The target is a bAvd-like domain-containing protein from Pseudomonadota.

Target sequence: MAITSELPIYKVAYDLLDAITDLARNMPRDFKQSIGGKLRDECVEIVTLIFRANCAREKTPHLDALIERLQVAELLLRLSRDKVLISTGQYAKAIALTDKVGKQAGGWRKYAMSPASSGSRP

Starting antibody Fv, numbered sequentially along each chain: VH: EVQLVESGGGLVQPGGSLRLSCAASGFTISSSWMHWVRQAPGKGLEWVASIILDVDYLSYADSVKGRFTISADTSKNTAYLQMNSLRAEDTAVYYCARSHQSDDISDDRDHFDYWGQGTLVTVSS VL: DIQMTQSPSSLSASVGDRVTITCRASQSISSYLAWYQQKPGKAPKLLIYSASSLQSGVPSRFSGSRSGTDFTLTISSLQPEDFATYYCQQSFAVPFTFGQGTKVEIK

The predicted pose of the binder on its target:
């Protein structure tokens, strides 16, 4: 079992959480606890689901949940962009990171579903 | 040296179409923010469109939305502005510009540090 | 859309004068504001970014400042080559709107 903090997907997800924390801090006061807080909570859950998938024999349920959490995060990022709560640069950075996490989660899910992967592999 | 060269301007009838090109050299547009800005004769600058290639995000001024399309071909290091259903009020010099480029995606990309010399589009009968 | 209100629309000044141009944003844009200089028949040239940072190669007589949503471009001692039109632009969020411009003319 690989150490979770050394997985490529974990490193990208941590960078996403870091970027979200920065943009949430800079939101207007009325939105820091609402949209900002929700964004942060979603990204913490994403990191949590990476850990669960790494430790679980049945990885697909955790990877499916992770992909769903990414879609929620992307929705909230688009809403934040549309309401001008974050800069275009903040949006671009965060969306690029969600895309990277999503691609790696999709690849991991595809590998976990293949017959050759009946053992654990990240 | 960073260089942007616009081409494709000219005289066109109302309702017509033109495609503008912005050939870039001295940097790679694949991770760049590229912009089109226009200036009608004797008037100020008006932002037209932006493409943020690394996240495939496009944005347009309300005045051109639905008629203009910004795009890029990274293999040719060139950005484009497809202009359809042209109107007299679209007559302007069209500039392409880039945002400040860095290897770090977190760098501030908020200002247009290099501009082309512009290409004139004239829409009249 | 974020509106940028630039003033004055034109001014007349003599070489050596101190010139001040202002730009007000309709909402907070943090320090995401740029100033450009444009001479007739030429593309705009970046002077100031991030409200107060001087672009490389721009003379130190140009400076920018911010107070809330109010932004100022200052030319401390106007030179003959500074007679041009100046634009502010918010760079916080698309649409990246420009001010209407300020023409600086010889008095």
């Amino acid at each position: 079992m690989a150490i979770t903090s050394e997985l490529p997907i974990y490193k990208v997800a941590y960078d996403l959480l870091d970027a979200i924390t920065d943009l949430a801090r800079n939101m207007p006061r009325d939105f820091k606890q609402s949209i900002g807080g929700k964004l942060r909570d979603e990204c913490v859950e994403i990191v949590t689901l990476i850990f669960r998938a790494n430790c679980a024999r049945e990885k697909t349920p955790h990877l499916d949940a992770l992909i769903e959490r990414l879609q929620v995060a992307e929705l909230l990022l688009r809403l934040s962009r549309d309401k001008v709560l974050i800069s275009t640069g903040q949006y671009a950075k965060a969306i690029a990171l969600t895309d990277k996490v999503g691609k790696q989660a999709g690849g991991w899910r595809k590998y976990a579903m293949s017959p050759a992967s009946s053992g654990s592999r990240p | 040296e960073v260089q942007l060269v616009e081409s494709g301007g000219g005289l066109v009838q109302p309702g017509g179409s033109l495609r503008l090109s912005c050939a870039a050299s001295g940097f790679t547009i694949s991770s760049s923010w590229m912009h089109w800005v226009r200036q009608a004769p004797g008037k100020g600058l008006e932002w037209v469109a932006s493409i943020i290639l690394d996240v495939d995000y496009l944005s347009y001024a309300d005045s051109v939305k639905g008629r203009f399309t910004i795009s890029a071909d990274t293999s040719k290091n060139t950005a484009y502005l497809q202009m359809n259903s042209l109107r007299a009020e679209d007559t302007a010099v069209y500039y392409c510009a880039r945002s400040h480029q860095s290897d770090d995606i977190s760098d501030d990309r908020d200002h247009f540090d290099y501009w082309g010399q512009g290409t004139l589009v004239t829409v009249s009968s | 859309d974020i509106q940028m209100t630039q003033s004055p629309s034109s001014l007349s000044a003599s070489v050596g004068d101190r010139v001040t141009i202002t730009c007000r944003a309709s909402q907070s844009i943090s320090s995401y504001l740029a100033w450009y200089q444009q001479k007739p028949g030429k593309a705009p040239k970046l002077l100031i970014y991030s409200a107060s940072s001087l672009q490389s190669g721009v003379p130190s007589r140009f400076s920018g400042s911010r107070s809330g949503t109010d932004f100022t471009l200052t030319i401390s001692s106007l030179q003959p080559e500074d007679f041009a039109t100046y634009y502010c632009q918010q760079s916080f969020a698309v649409p990246f709107t420009f001010g209407q411009g300020t023409k600086v003319e010889i008095k």

Every structure and binding effect described here is a computed prediction, not a measurement.

## Candidate 1

With heavy Ile52→Leu, heavy Tyr57→Leu and light Tyr32→Phe, is this a stronger or weaker binder than the baseline, our starting design?

Result: Much weaker, by prediction. The original side chains touch the target at Ala92, Arg81/Tyr91 and Ser87, respectively. The variant has no reliable pose, so the cause stays open.

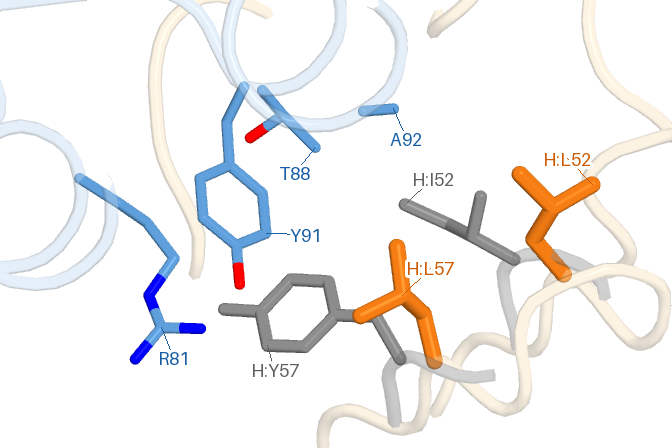
Heavy Tyr57→Leu and Ile52→Leu on the baseline pose near target Arg81, Thr88, Tyr91 and Ala92, with old side chains gray, new ones orange and target residues blue. Dashes in these pictures mark polar contacts in a single prediction; the text follows the consensus of the predictions, so the two can differ.

## Candidate 2

Are heavy Tyr57→Ser, light Tyr32→Phe and light Phe92→Trp together positive, negative or null for affinity?

Result: Strongly negative, the prediction says. Light Phe92 normally rests against target Val84, Ile86 and Ser87. Tryptophan may crowd that patch, and serine gives up a ring, but no dependable pose shows either effect.

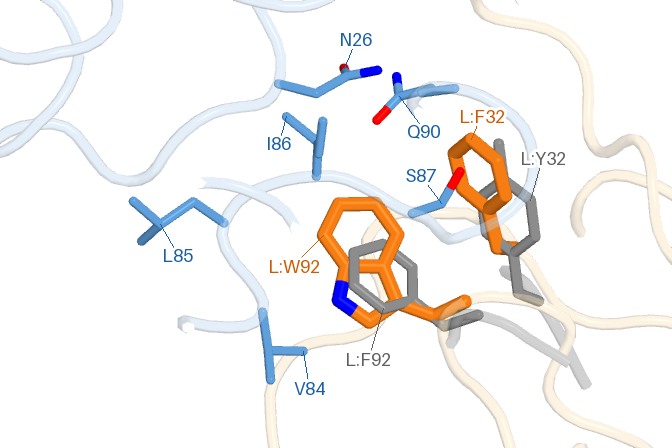
Light Phe92→Trp and Tyr32→Phe near target Val84, Ile86 and Ser87.

## Candidate 3

Should we worry that heavy Ile52→Tyr, Tyr57→Ile and Ile105→Phe might wreck binding?

Result: No, predicted binding hardly moves. Position 105 in CDR-H3, previously without a stable contact, now meets target Ala19, Leu23, Gln90, Lys93, Ala94 and Leu97. Position 52 keeps target Ala92, while 57 trades Arg81 for Ala92. Gains and losses may cancel, and the baseline stays.

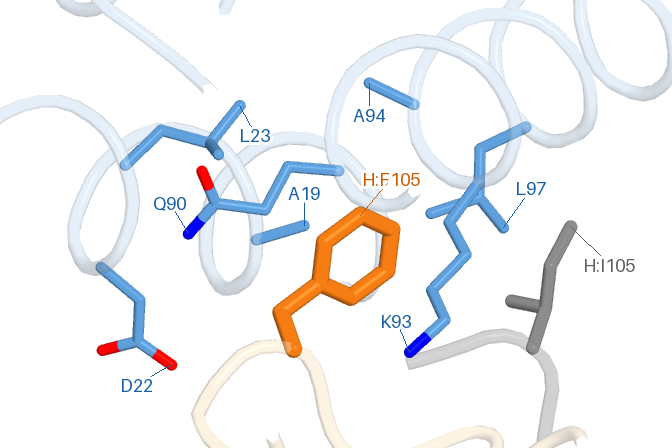
Heavy Ile105→Phe near target Ala19, Leu23, Lys93 and Leu97, with the old binder overlaid on the new pose.

## Candidate 4

Do heavy Val55→Ile, light Ala93→Ser and light Phe96→Pro make a stronger or weaker binder?

Result: Far weaker in the model. Heavy Val55 starts against target Ala92, Ile95 and Ala96, light Phe96 against Thr88, and light Ala93 only grazes the target. Proline might distort CDR-L3, although no trustworthy pose emerges to check.

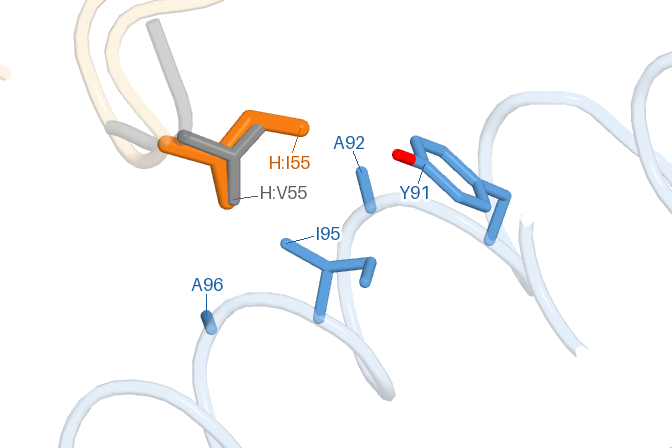
Heavy Val55→Ile on the baseline pose, beside target Tyr91, Ala92, Ile95 and Ala96.

## Candidate 5

How do heavy Tyr57→Trp, light Gln27→Tyr and light Phe92→Asp rate for affinity?

Result: Very negative, as computed, and the pose is uncertain. Light Gln27 only brushes target Val84. A likelier culprit is aspartate, which puts charge where a ring met target Val84 and Ile86, though tryptophan's bulk could also matter.

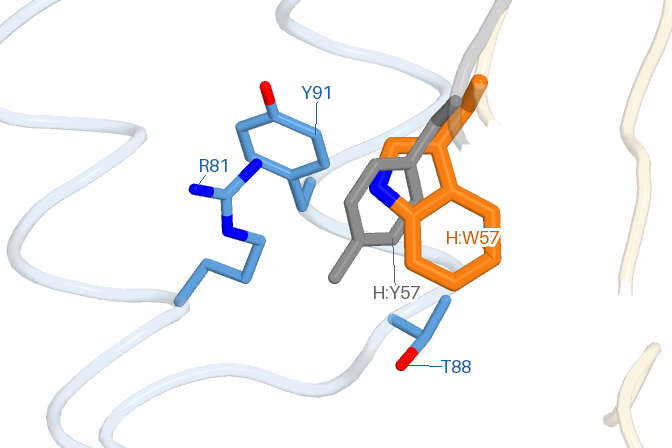
Heavy Tyr57→Trp on the baseline pose, beside target Arg81, Thr88 and Tyr91.

## Candidate 6

Is heavy Val55→Ile alone a threat to binding?

Result: No, it is predicted to enhance it. This CDR-H2 position keeps target Ala92, Ile95 and Ala96 and adds Tyr91. The extra carbon seems to cover the nonpolar helix face better, which points to the light substitutions as candidate 4's problem. This becomes the baseline.

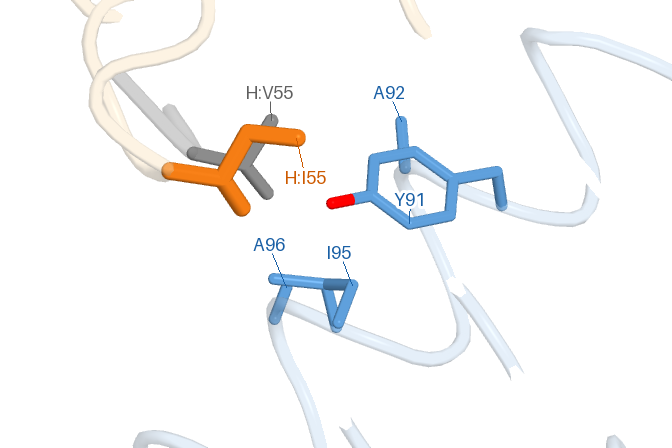
Heavy Val55→Ile beside target Tyr91, Ala92, Ile95 and Ala96.

## Candidate 7

Is the heavy Trp33→Arg, Ile52→Leu and Ile105→Glu variant stronger or weaker than the baseline?

Result: Predicted to be much weaker. In CDR-H1, Trp33 covers target Thr88, Gly89 and Ala92; arginine hydrogen-bonds to Thr88 but loses the other two. Position 52 moves from target Ala92 to Thr88, and the glutamate finds no lasting partner. The new bonds apparently cannot replace the lost packing.

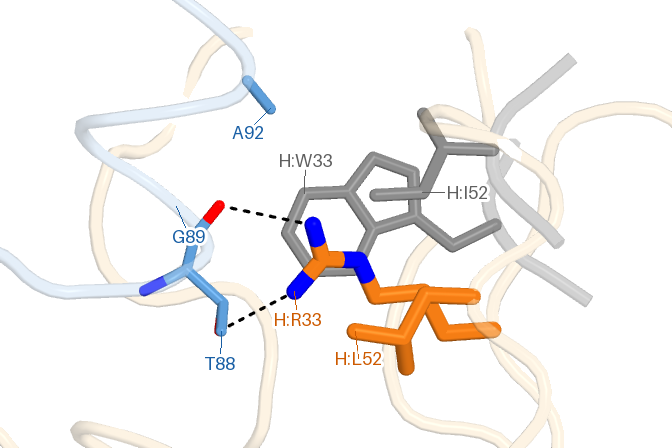
Heavy Trp33→Arg and Ile52→Leu near target Thr88, Gly89 and Ala92.

## Candidate 8

Is light Phe92→Gln positive, negative or null for affinity?

Result: Sharply negative by prediction, with no credible pose. This single substitution isolates the position. Its ring against target Val84, Ile86 and Ser87 probably anchors CDR-L3 in a way that flexible, polar glutamine cannot.

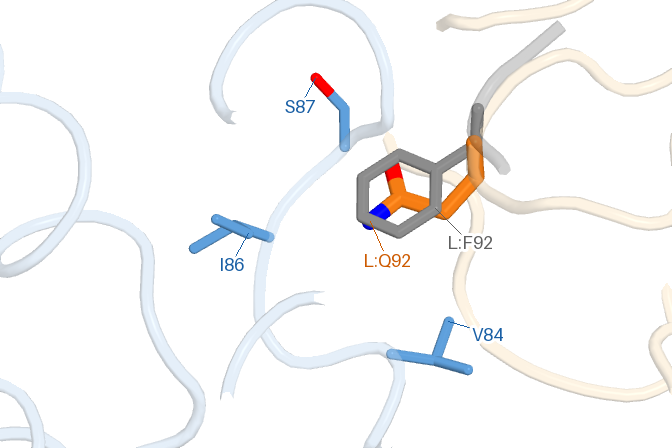
Light Phe92→Gln on the baseline pose, beside target Val84, Ile86 and Ser87.

## Candidate 9

Could heavy His100→Glu, Gln101→Phe and Ser106→Arg spoil binding?

Result: No, binding is expected to improve. None of these CDR-H3 positions had a consistent contact before. Now Phe101 lies against target Ala92 and Lys93, and Arg106 forms salt bridges with target Asp18 and Asp22; Glu100 still has no partner. Added packing and matched charges plausibly outweigh a few contacts lost elsewhere, including heavy Ile55's with target Tyr91. All three enter the baseline.

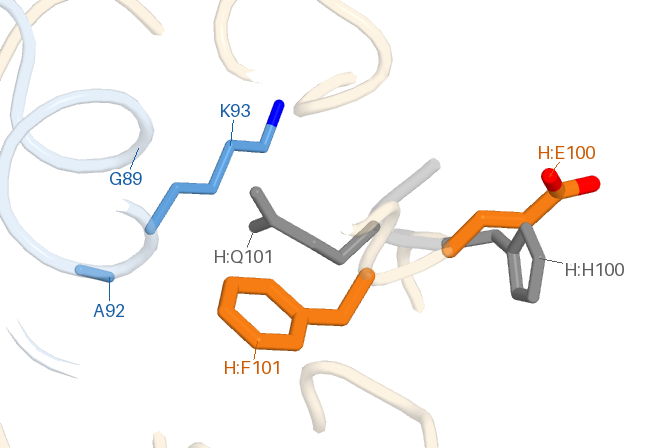
Heavy Gln101→Phe and His100→Glu near target Gly89, Ala92 and Lys93.

## Candidate 10

Does heavy Trp33→Gln give a stronger or weaker binder?

Result: Weaker, according to the model. Tryptophan covers target Thr88 and Gly89, whereas glutamine holds neither. A broad ring seems suited to the exposed backbone around a glycine.

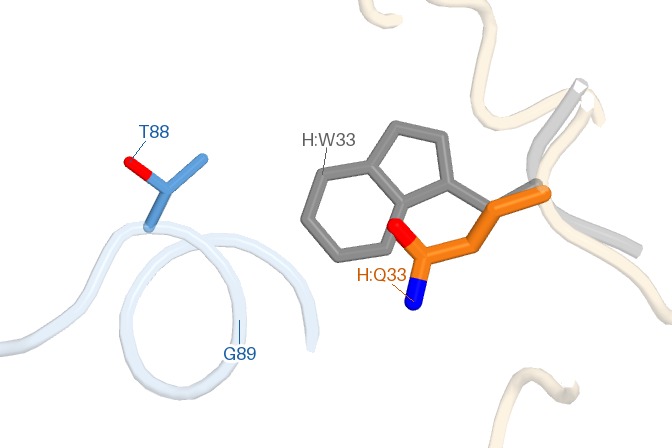
Heavy Trp33→Gln beside target Thr88 and Gly89.

## Candidate 11

What do heavy Tyr57→Phe, Asp104→Glu and Arg106→Ser do to affinity?

Result: The predicted effect is negative. Position 57 keeps target Thr88 and Tyr91, and 104 still skims Lys93. Serine loses the salt bridges to target Asp18 and Asp22, the likeliest cause, while neighboring heavy Ile105 slips off target Leu23 and Lys93.

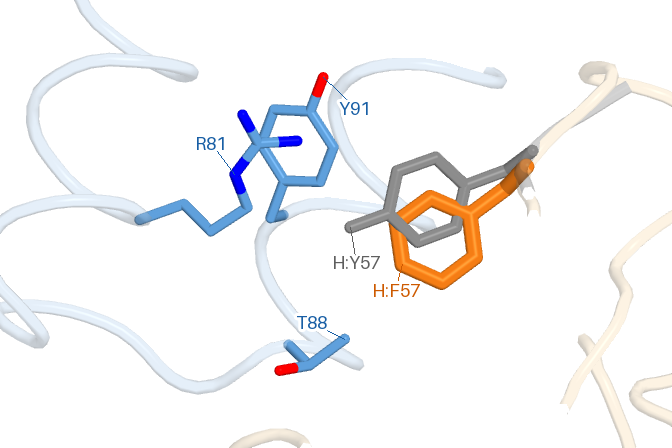
Heavy Tyr57→Phe beside target Arg81, Thr88 and Tyr91.

## Candidate 12

Should heavy Tyr57→Lys, heavy Ile105→Leu and light Phe96→Lys worry us?

Result: Yes, binding is predicted to worsen greatly. In this baseline, heavy Tyr57 touches target Thr88 and Tyr91, heavy Ile105 touches Ala19, Leu23 and Lys93, and light Phe96 has no firm contact. Swapping two rings for charges may be costly, but the pose is too uncertain to tell.

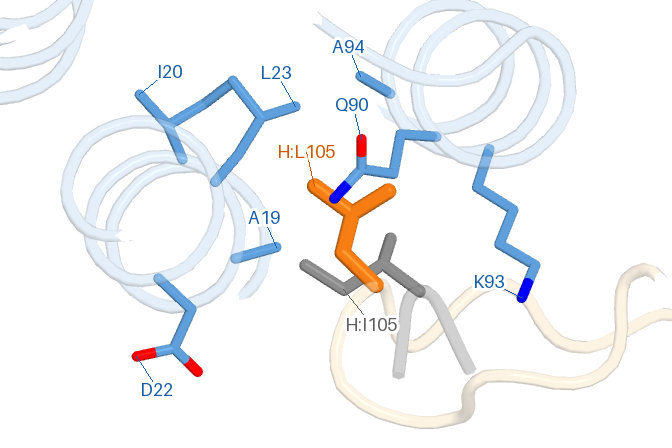
Heavy Ile105→Leu near target Ala19, Leu23 and Lys93.

## Candidate 13

Is the heavy Ile55→Pro, heavy Asp104→Pro and light Phe92→Gly variant stronger or weaker?

Result: Far weaker, as modelled, and the pose shifts. Glycine keeps backbone hydrogen bonding to target Thr88 but loses the packing on Val84, Ile86 and Ser87. Heavy position 55 leaves target Ala92 and Ile95, and 104 remains marginal. Backbone bonds alone appear insufficient, though the prolines may share the blame.

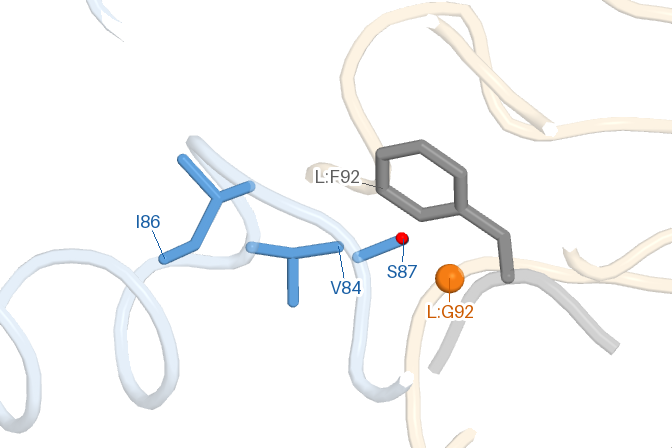
Light Phe92→Gly beside target Val84, Ile86 and Ser87.

## Candidate 14

Is heavy Arg106→Lys positive, negative or null for affinity?

Result: Most likely null, by prediction. Lysine keeps the salt bridge to target Asp22 and drops the one to Asp18, suggesting that positive charge matters more than reaching both. The baseline keeps arginine.

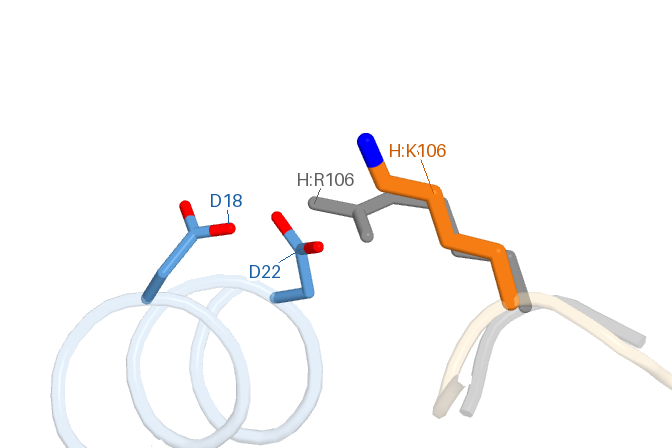
Heavy Arg106→Lys beside target Asp18 and Asp22.

## Candidate 15

Might heavy Tyr57→Lys, heavy Arg106→Tyr and light Ala93→Gln ruin binding?

Result: Yes, a large loss is predicted. The lysine abandons target Thr88 and Tyr91. The tyrosine replaces salt bridges with hydrogen bonds to target Asn26 and the Asp22 backbone, and the glutamine bonds to the backbone of target Arg81 and Ile86. These additions seem a poor exchange for a ring and a charge pair.

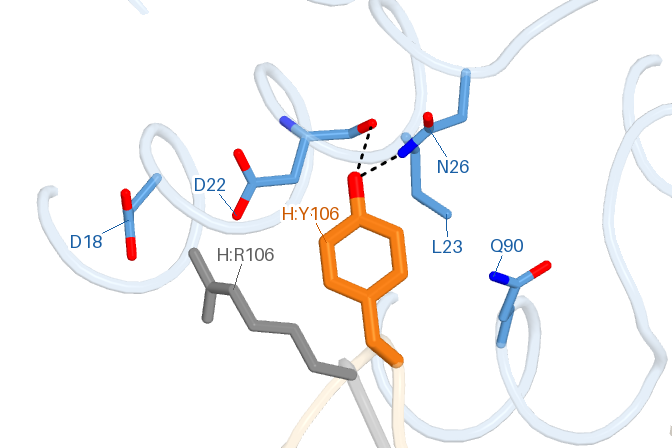
Heavy Arg106→Tyr near target Asp18, Asp22 and Asn26.

## Candidate 16

Do heavy Asp54→Ser, heavy Ser99→Val and light Val94→Asp yield a stronger or weaker binder?

Result: Stronger, the model predicts. Light position 94 keeps its backbone hydrogen bond to target Thr88 and replaces packing there with a side-chain hydrogen bond. Heavy Ser54 just brushes target Asp99, perhaps easing repulsion between acids, and heavy Val99 makes no stable contact. Elsewhere, heavy Tyr57 regains target Arg81 and light Tyr32 hydrogen-bonds to Ser87. The credit cannot be divided, and all three join the baseline.

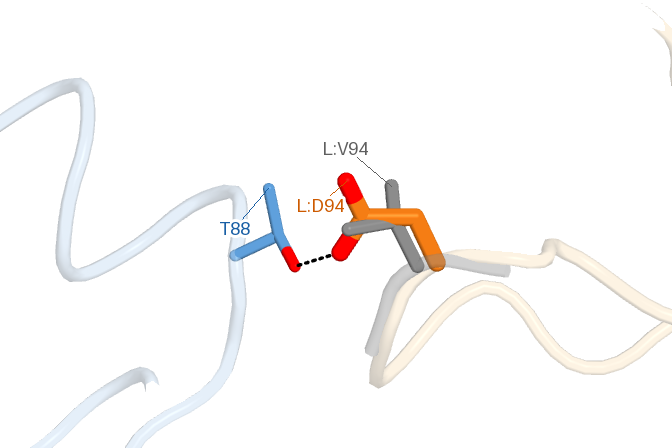
Light Val94→Asp beside target Thr88.

## Candidate 17

How do heavy Ile55→Thr, heavy Asp110→Glu and light Phe96→Tyr rate for affinity?

Result: Negative, by prediction. Threonine loses most of the packing on target Ala92, Ile95 and Ala96. Glutamate exchanges a salt bridge with target Lys93 for hydrogen bonds to Ser87 and Gly89. Tyrosine bonds to target Thr88 instead of packing on it, and light Tyr32 loses its bond to Ser87. Again, new hydrogen bonds apparently fail to compensate.

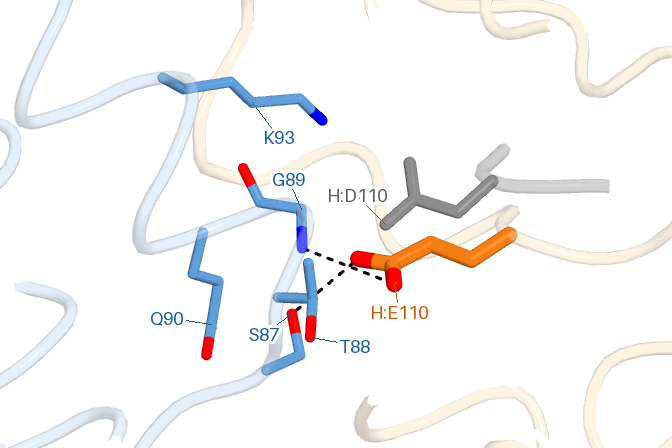
Heavy Asp110→Glu near target Ser87, Gly89 and Lys93.

## What the target wants

Candidate 16 is the best overall, with a confidently modelled interface and much better predicted binding than the start. It carries heavy Asp54→Ser, Val55→Ile, Ser99→Val, His100→Glu, Gln101→Phe and Ser106→Arg, plus light Val94→Asp.

Final sequence: VH: EVQLVESGGGLVQPGGSLRLSCAASGFTISSSWMHWVRQAPGKGLEWVASIILSIDYLSYADSVKGRFTISADTSKNTAYLQMNSLRAEDTAVYYCARVEFSDDIRDDRDHFDYWGQGTLVTVSS VL: DIQMTQSPSSLSASVGDRVTITCRASQSISSYLAWYQQKPGKAPKLLIYSASSLQSGVPSRFSGSRSGTDFTLTISSLQPEDFATYYCQQSFADPFTFGQGTKVEIK

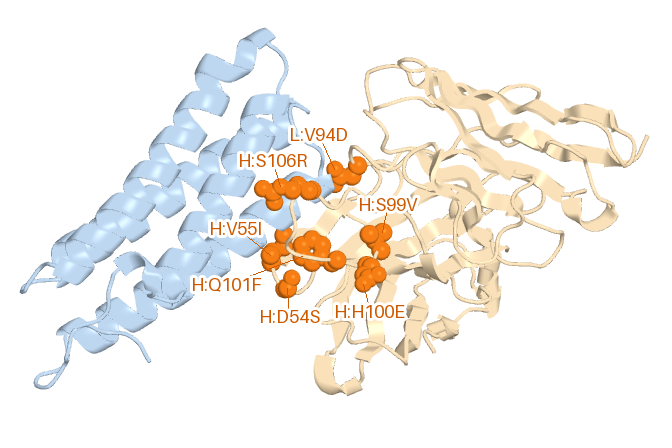
The final complex, with the target pale blue, the binder pale orange and side chains that differ from the start as orange spheres.

The predictions favor aromatic cover for the target stretch from Val84 to Gly89. Single substitutions support light Phe92 and heavy Trp33 most directly. Light Tyr32 and Asp94 add hydrogen bonds to target Ser87 and Thr88, and light Phe96 rests on Thr88.

Along the target helix from Tyr91 to Ala96, they favor nonpolar packing: isoleucine at heavy 55, with heavy Tyr57 and Phe101 alongside. Heavy Ile105 reaches across to target Ala19 and Leu23.

They also favor matched charges: arginine or lysine at heavy 106 facing target Asp22, while heavy Asp103 and Asp110 pair with target Lys100 and Lys93.

Avoid trading packed rings or salt bridges for extra hydrogen bonds, or putting polar side chains at light 92 and heavy 33. Lysine at heavy 57 and prolines in the binding loops also accompany large predicted losses, though only in combination with other substitutions.